Our starting design was an antibody Fv with no settled way of sitting on its target, a bacterial protein of the nuclear transport factor 2 family: no pose could be modelled with confidence. Every structure and binding effect here was predicted by computation, and none should be taken as an experimental result.

The target: MSTVENKKLIQDVFAAWARGDGAAFFNTLADDVRWTVIGSCPVSRTYTSRQQFLEGAAKPLSEKLAGPIQPTVRNVIAEGDSVVVQWDGRATTKAGKPYNNSYCWVMRLENGKVKEGTAYIDTELVSELWRS

The starting Fv: VH: QVQLQQSDAELVKPGASVKISCKASGYTFTTFNMHWAKQKPEQGLEWIGYIDPDIGTTKYNEKFKGKATLTADKSSSTAYMQLNSLTSEDSAVYFCKREGDDHWGQGTTLTVSS VL: DIQMTQSPASLSVSVGETVTITCRASENIDFYLAWYQQKQGKSPQLLVYATDKLADGVPSRFSGSGSGTQYSLKINSLQSEDFGSYYCQHYGNNTRTFGGGTRLEIK

Modelled complex:
Amino acid sequence: MSTVENKKLIQDVFAAWARGDGAAFFNTLADDVRWTVIGSCPVSRTYTSRQQFLEGAAKPLSEKLAGPIQPTVRNVIAEGDSVVVQWDGRATTKAGKPYNNSYCWVMRLENGKVKEGTAYIDTELVSELWRS
Amino acid sequence: QVQLQQSDAELVKPGASVKISCKASGYTFTTFNMHWAKQKPEQGLEWIGYIDPDIGTTKYNEKFKGKATLTADKSSSTAYMQLNSLTSEDSAVYFCKREGDDHWGQGTTLTVSS
Amino acid sequence: DIQMTQSPASLSVSVGETVTITCRASENIDFYLAWYQQKQGKSPQLLVYATDKLADGVPSRFSGSGSGTQYSLKINSLQSEDFGSYYCQHYGNNTRTFGGGTRLEIK
Repeated sequence: MSTVENKKLIQDVFAAWARGDGAAFFNTLADDVRWTVIGSCPVSRTYTSRQQFLEGAAKPLSEKLAGPIQPTVRNVIAEGDSVVVQWDGRATTKAGKPYNNSYCWVMRLENGKVKEGTAYIDTELVSELWRS
Repeated sequence: QVQLQQSDAELVKPGASVKISCKASGYTFTTFNMHWAKQKPEQGLEWIGYIDPDIGTTKYNEKFKGKATLTADKSSSTAYMQLNSLTSEDSAVYFCKREGDDHWGQGTTLTVSS
Repeated sequence: DIQMTQSPASLSVSVGETVTITCRASENIDFYLAWYQQKQGKSPQLLVYATDKLADGVPSRFSGSGSGTQYSLKINSLQSEDFGSYYCQHYGNNTRTFGGGTRLEIK
């Protein structure tokens, strides 16, 4: 797919997520995706499959929240096979406290699927979730 | 342009089964879950469930477990809902809806009459 | 499961009036609440998601508000094209729950 098509796909995925459907993002990941969460919080590592990422990061995080993260896209930049999304996330923990993180996701696409991704996030906020 | 085209209206007898189709075009079928909803002639939308068309995973409203079965065919970009053991309470308009954004099928009217 | 109680069930108003429709959840749903409009003979259309965010192309005379268990949709300066049915929907988990609906009739 072209750079423009990759950008549109990721924009559509975030729009679907913002309107209540985060599953679109996971369905965009290749089965063998390499997804890296930066830093040293409890979920910081490179996951080497969609299933490993779901079980090791996405599911444990979602279990601490009262519902899905509500994204607000600030900027989308695309070049070559890469798409970069700067976005803010709004969520509430099950204890009723805000979990409002900021993200920069750098993704490389092949054939309409994300093959590699790196999530730059505020890892202290994630660590705080695990301590509470 | 995203389009969801549903199969034609059905008139069936009590006790029968019916299979309603929803053919998707204008996007990558496997990216977004497909939801189904029921609307009886007056008011009242009820969510039936969804299917992930990529891996076949489903989630159902408890009220529709055993009544509805959701499937998807990747090669034809078509989602299906089968309704079993039909009664007059199943007479309604049924919609498919792509998850997350505002794309609905046109609706399929099911009439269950003896 | 979460239950959504929507009121009023029907409302008859004139063009230019301001309308408020309410929806109450059986438990805290935070901000995970959408509003849909359905015109007669048509599929539903999304108006509002995440309590107060307008869907693309929705006029600014529509606004949503609320928190916790109580939510509202407000239509300022009602237009003739606004008549129809309105539904709230909770979507904060892997299930969905609609309110019972409000039929808005133009006098």

Numbering runs sequentially along each chain. Binder residues are marked VH or VL, and all others belong to the target. Each mutant was built on the baseline, the best design so far, and was discarded unless it improved on it.

## Mutant 1: polar side chains

VH F32Q with VL R96T was predicted to be harmful. The edits removed a ring from CDR-H1 and a positive charge from CDR-L3, but neither design had a reliable pose from which to read a cause.

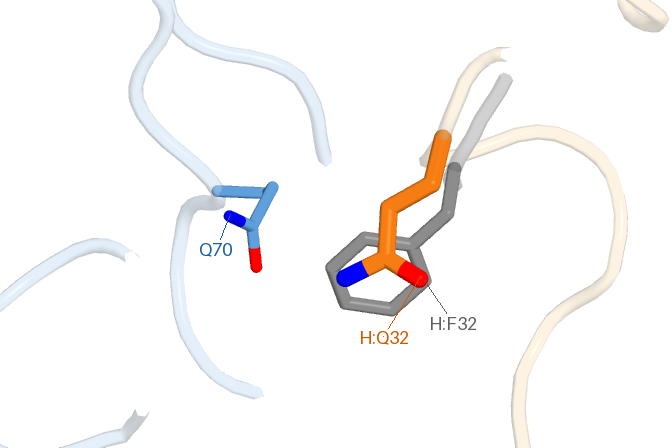
VH F32Q near target Gln70, with the old binder laid onto the new pose; close-ups show old side chains in gray, new ones in orange and target residues in blue. Here and below, any dashes link polar atoms that lie close in one sampled model; some don't hold up in repeat predictions, and the text doesn't count them.

## Mutant 2: within CDR-L3

Combining VL Y91P and VL R96N gave a poorer predicted binder. Proline restricts the backbone and asparagine lacks arginine's reach and charge, though with the pose still uncertain, no contact explained the result.

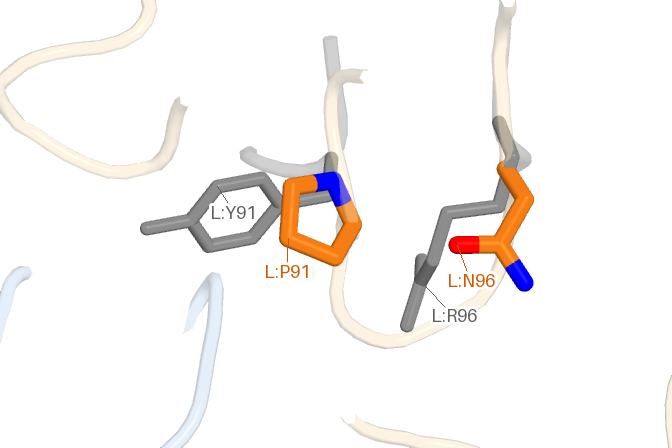
VL Y91P and R96N, with the old binder laid onto the new pose and no target residue near enough to draw.

## Mutant 3: two glutamines

VH T31Q and VL R96Q together were predicted to be harmful. Glutamine can both donate and accept hydrogen bonds, but the Fv still found no definite place on the target.

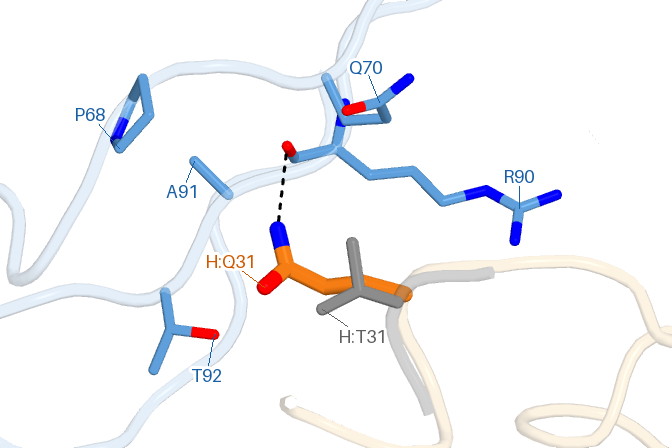
VH T31Q near target Pro68, Gln70 and Arg90, with the old binder laid onto the new pose.

## Mutant 4: acids for rings

With VL F31E and VL Y91D, we had a poorer predicted binder. Aromatic surface in CDR-L1 and CDR-L3 became negative charge, and the pose remained unresolved.

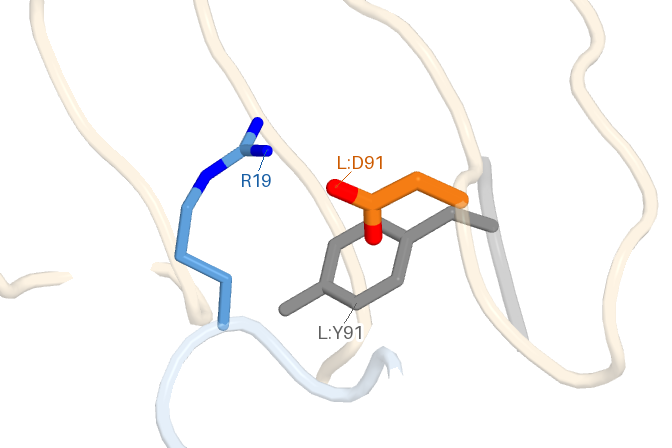
VL Y91D near target Arg19, with the old binder laid onto the new pose.

## Mutant 5: position 32 in each chain

The pairing of VH F32W and VL Y32T was predicted to be harmful. One ring grew and the other disappeared, again without a trustworthy interface to interpret. The starting design remained the baseline.

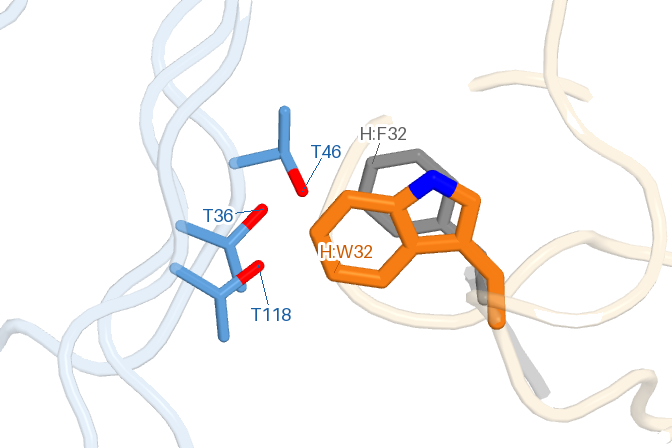
VH F32W near target Thr36, Thr46 and Thr118, with the old binder laid onto the new pose.

## Mutant 6: an arginine and a phenylalanine

VL Y32R with VL G92F made a far better predicted binder, and both edits entered the baseline. Now we had a pose to read. VL Arg32, in CDR-L1, lay against the target loop at Gly67 and Pro68 and hydrogen-bonded to the Pro68 backbone. VL Phe92, in CDR-L3, just grazed Ala66.

Arginine plausibly suited this loop because its long stem can rest on small nonpolar residues while its tip reaches a backbone carbonyl. The edits arrived together, however, so neither could claim the gain alone.

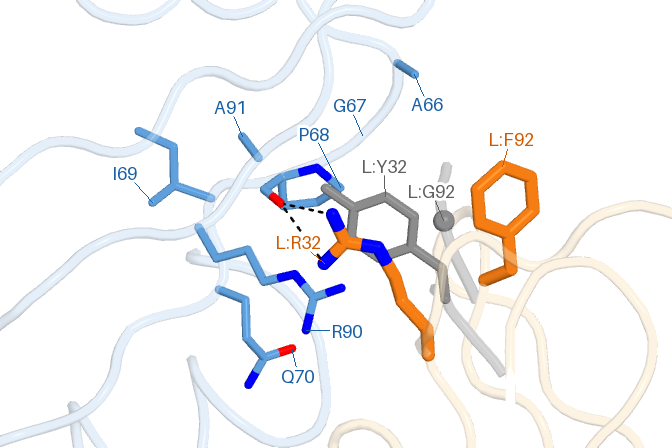
VL Y32R and G92F beside target residues Ala66 to Gln70, Arg90 and Ala91.

## Mutant 7: the heavy-chain loops

VH F32Y plus VH E99D was predicted to be very harmful. VH Phe32 had nestled against a largely nonpolar helical patch formed by Leu9, Asp12, Val13, Ala16 and Ala24. Tyrosine kept only the alanines, perhaps because its hydroxyl was awkward to bury there.

In CDR-H3, shortening VH Glu99 gave up Ala16 and brought the acid against Asp21, a like charge. VL Tyr91 and VL Arg96 picked up Gly20, but hydrogen bonds from VL Tyr91 to Gln70 and VL Asn94 to Asp21 vanished.

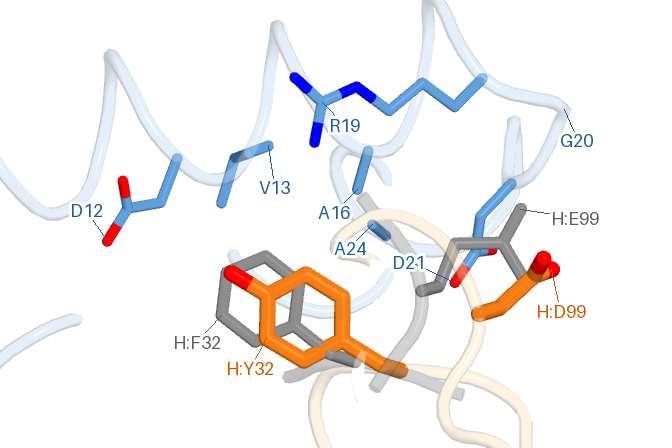
VH F32Y and E99D among target Asp12, Val13, Ala16, Asp21 and Ala24.

## Mutant 8: moving negative charge

VH E99D, this time with VL A55E, yielded a poorer predicted binder. VL Glu55 formed a salt bridge with Arg19 where alanine had made no stable contact, and VH Asn33 replaced VL Asn94 as a partner for Asp21. But VH Asp99 again left Ala16 and pressed on Asp21, which may have outweighed the new bridge.

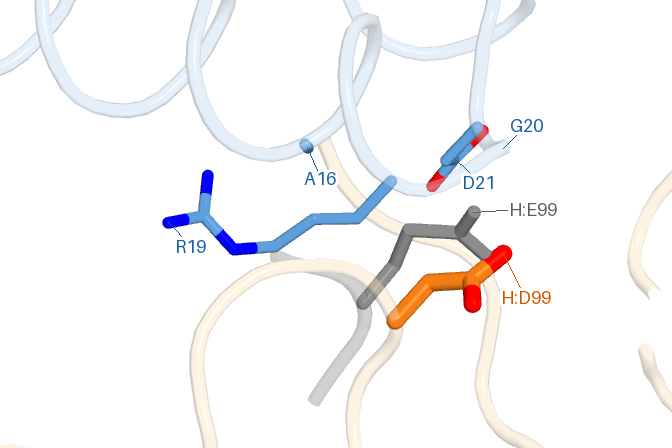
VH E99D beside target Ala16, Arg19, Gly20 and Asp21.

## Mutant 9: neighbours in CDR-H1

Together, VH T31I and VH F32Y were predicted to be harmful. Isoleucine preserved threonine's contact with Ala24 and its backbone hydrogen bond to Asn27. The tyrosine lost Leu9 and Asp12, and VH Glu99 slipped off Ala16, again suggesting a less snug fit against the helices.

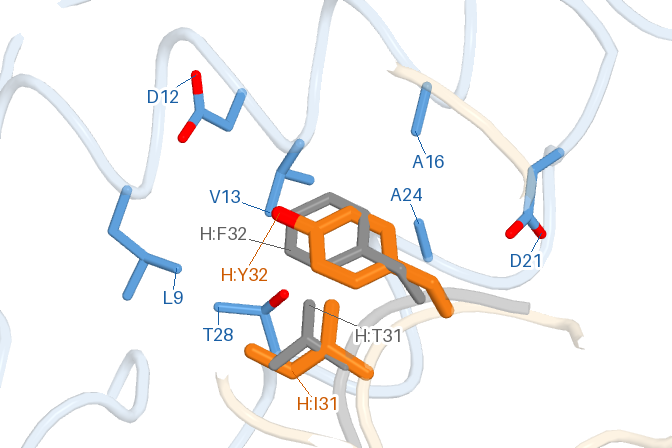
VH T31I and F32Y near target Leu9, Val13, Ala16, Ala24 and Thr28.

## Mutant 10: a hydroxyl and an amide

VH F32Y alongside VH D52N produced a poorer predicted binder. In CDR-H2, asparagine kept the hydrogen bond that aspartate had made to Asn27. VH Tyr32 lost only Leu9, but VH Thr31 left Ala24 and VH Glu99 left Ala16. Every mutant with this tyrosine had touched less of the patch and fallen behind, although it was never tested alone.

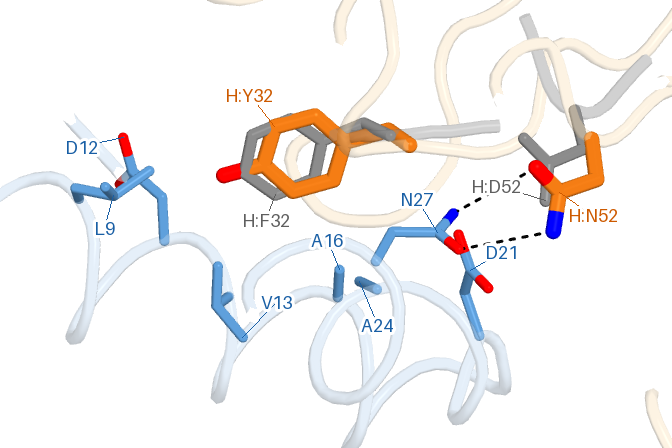
VH F32Y and D52N near target Leu9, Val13, Ala16, Ala24 and Asn27.

## Mutant 11: two basic residues

The edits VL K53H and VL R96Q were predicted to be strongly harmful, and the pose became uncertain again. VL Lys53, in CDR-L2, had only brushed Thr72, whereas VL Arg96 had hydrogen-bonded to the backbone of Arg19. Losing that bond seemed the likelier cause.

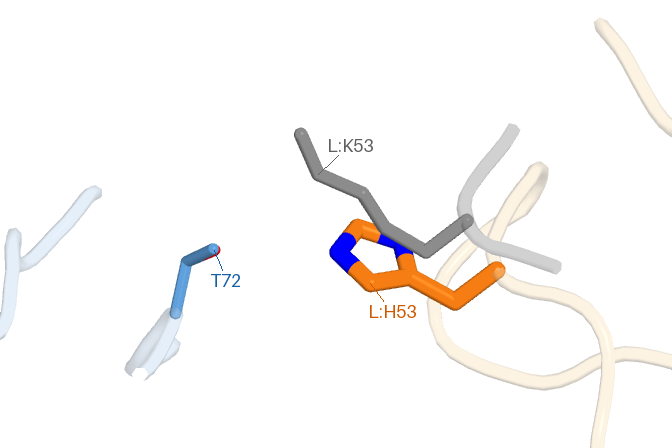
VL K53H beside target Thr72.

## Mutant 12: smaller light-chain side chains

VL F31L with VL Y91H was a poorer predicted binder. VL Phe31 had covered Gln70 and Arg90 on the target's strands, while leucine scarcely reached Arg90. Histidine stayed against Arg19 and added Gly20, but lacked the tyrosine's hydrogen bond to Gln70. Both edits thus let go of Gln70, a plausible source of the decline.

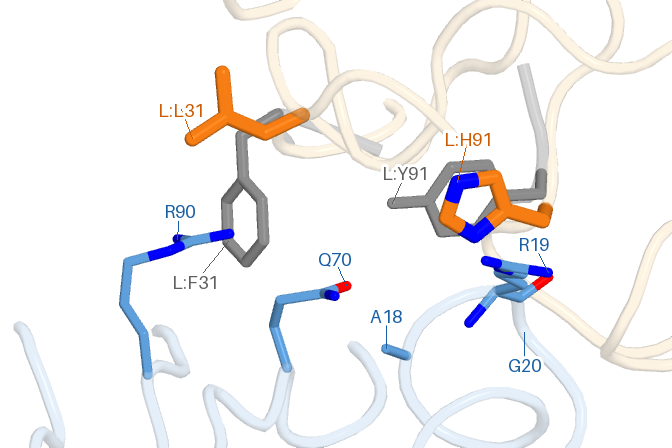
VL F31L and Y91H near target Arg19, Gly20, Gln70 and Arg90.

## Mutant 13: a serine and a tyrosine

For VH T31S with VL R96Y, the prediction was severely harmful, with no dependable pose remaining. VH Thr31 had touched Ala24 and bonded to Asn27 through its backbone, which serine could in principle still do. Suspicion fell more on VL Arg96, since every mutant replacing it had fared worse, though always with another edit present.

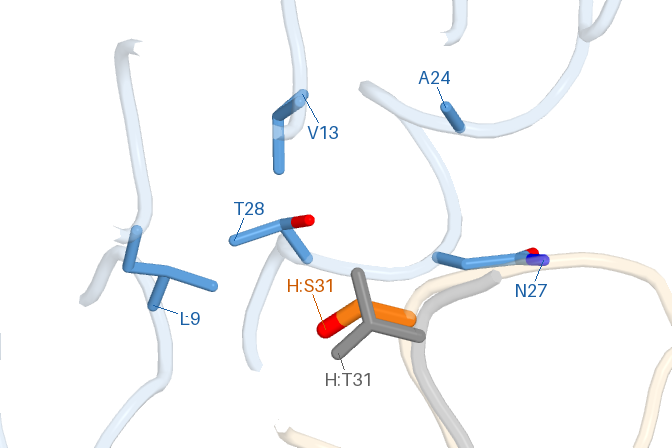
VH T31S near target Leu9, Val13, Ala24, Asn27 and Thr28.

## Mutant 14: backbone flexibility

VH G100P and VL N94G were jointly predicted to be harmful. Where VH Gly100 had skimmed Ala15, Ala16 and Arg19, proline sat against Asp12, Ala15 and Ala16. VL Gly94 gave up asparagine's hold on Asp21, which VH Asn33 and VH His35 took over. Meanwhile VH Asp101 lost its salt bridge to Arg19 and VH Glu99 left Ala16, so proline may have gained packing at its neighbours' expense.

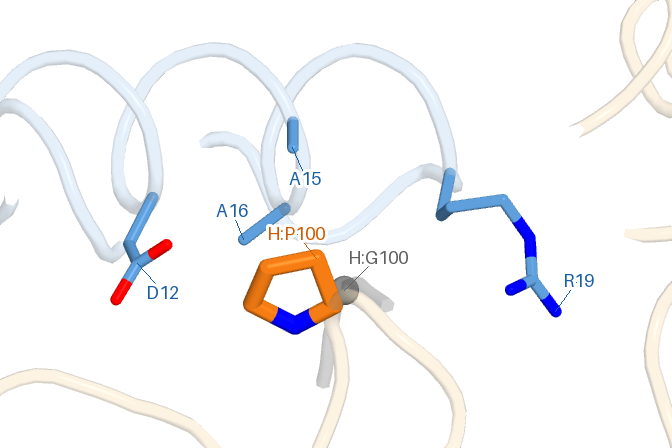
VH G100P beside target Asp12, Ala15, Ala16 and Arg19.

## Mutant 15: a lysine and a leucine

VH Y50K with VL F31L was predicted to be helpful, and this mutant became the baseline. VH Tyr50, in CDR-H2, had made no lasting contact, but lysine formed a salt bridge with Asp21 as VL Asn94 released it. VL Phe92 settled onto Ala66 and Gly67, while VL Arg32 lost its packing against Pro68.

VL Leu31 once more lost Gln70 and only grazed Arg90. I would infer that the new charge pair more than paid for this, although lysine was not tried alone.

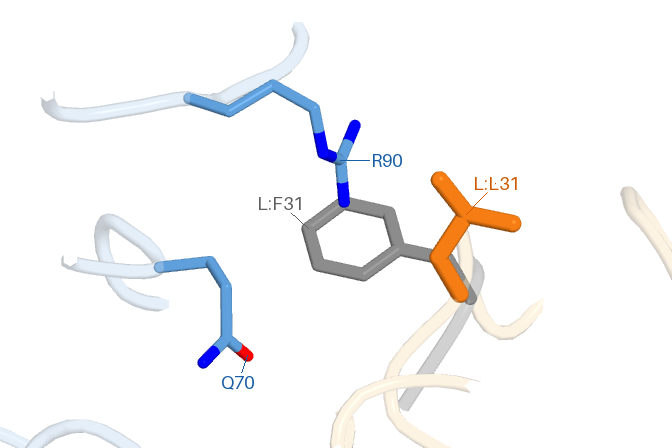
VL F31L beside target Gln70 and Arg90.

## Mutant 16: an amide and a ring

VH D52N with VL L31F gave a better predicted binder, and both edits were kept. The restored phenylalanine covered Gln70 and Arg90, and VL Arg32 regained Pro68, though VL Phe92 left Gly67. VH Asn52 maintained the hydrogen bond to Asn27, while nearby VH Asp54 gained contact with Asn27 and a salt bridge to Arg50.

The same asparagine had accompanied VH Tyr32 in a poorer predicted binder, so its own contribution remained unclear.

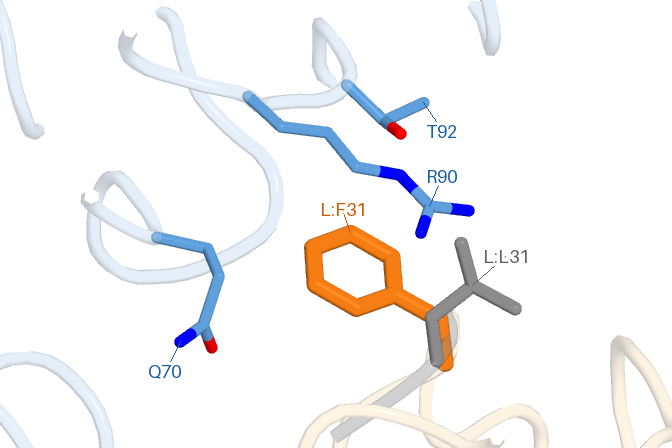
VL L31F beside target Gln70, Arg90 and Thr92.

## The resulting design

That last mutant was the best overall, a far better predicted binder than the start, with a confidently modelled interface. It carried VH Y50K and D52N, and VL Y32R and G92F.

Its sequence: VH: QVQLQQSDAELVKPGASVKISCKASGYTFTTFNMHWAKQKPEQGLEWIGKINPDIGTTKYNEKFKGKATLTADKSSSTAYMQLNSLTSEDSAVYFCKREGDDHWGQGTTLTVSS VL: DIQMTQSPASLSVSVGETVTITCRASENIDFRLAWYQQKQGKSPQLLVYATDKLADGVPSRFSGSGSGTQYSLKINSLQSEDFGSYYCQHYFNNTRTFGGGTRLEIK

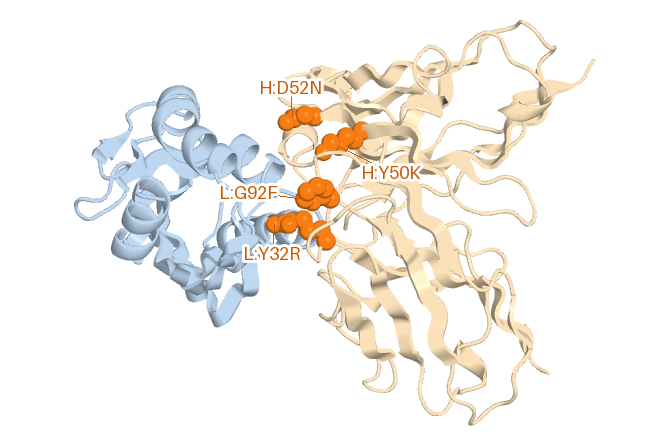
The final complex, with the target pale blue, the binder pale orange and side chains differing from the start as orange spheres.

So what did this target want? On its helices, the predictions favored phenylalanine at VH 32 against Val13, Ala16 and Ala24, with the VH 30 and 31 backbones and VH Asn52 hydrogen-bonding to Asn27. They favored complementary charges too: VH Lys50 for Asp21, VH Asp54 for Arg50 and VH Asp101 for Arg19.

On the light-chain side, they favored aromatic rings at VL 31 and 91 around Gln70, a long hydrogen-bond donor at VL 32 for the Gly67–Pro68 backbone, and VL Phe92 against Ala66. Keeping VL Arg96 also looked prudent, although its backbone bond was not among the final contacts.

Because edits always came in pairs, the cautions are inferences as well. The predictions argued against tyrosine at VH 32, a shorter acid at VH 99 crowding Asp21, proline at VH 100, and smaller side chains that surrendered Gln70.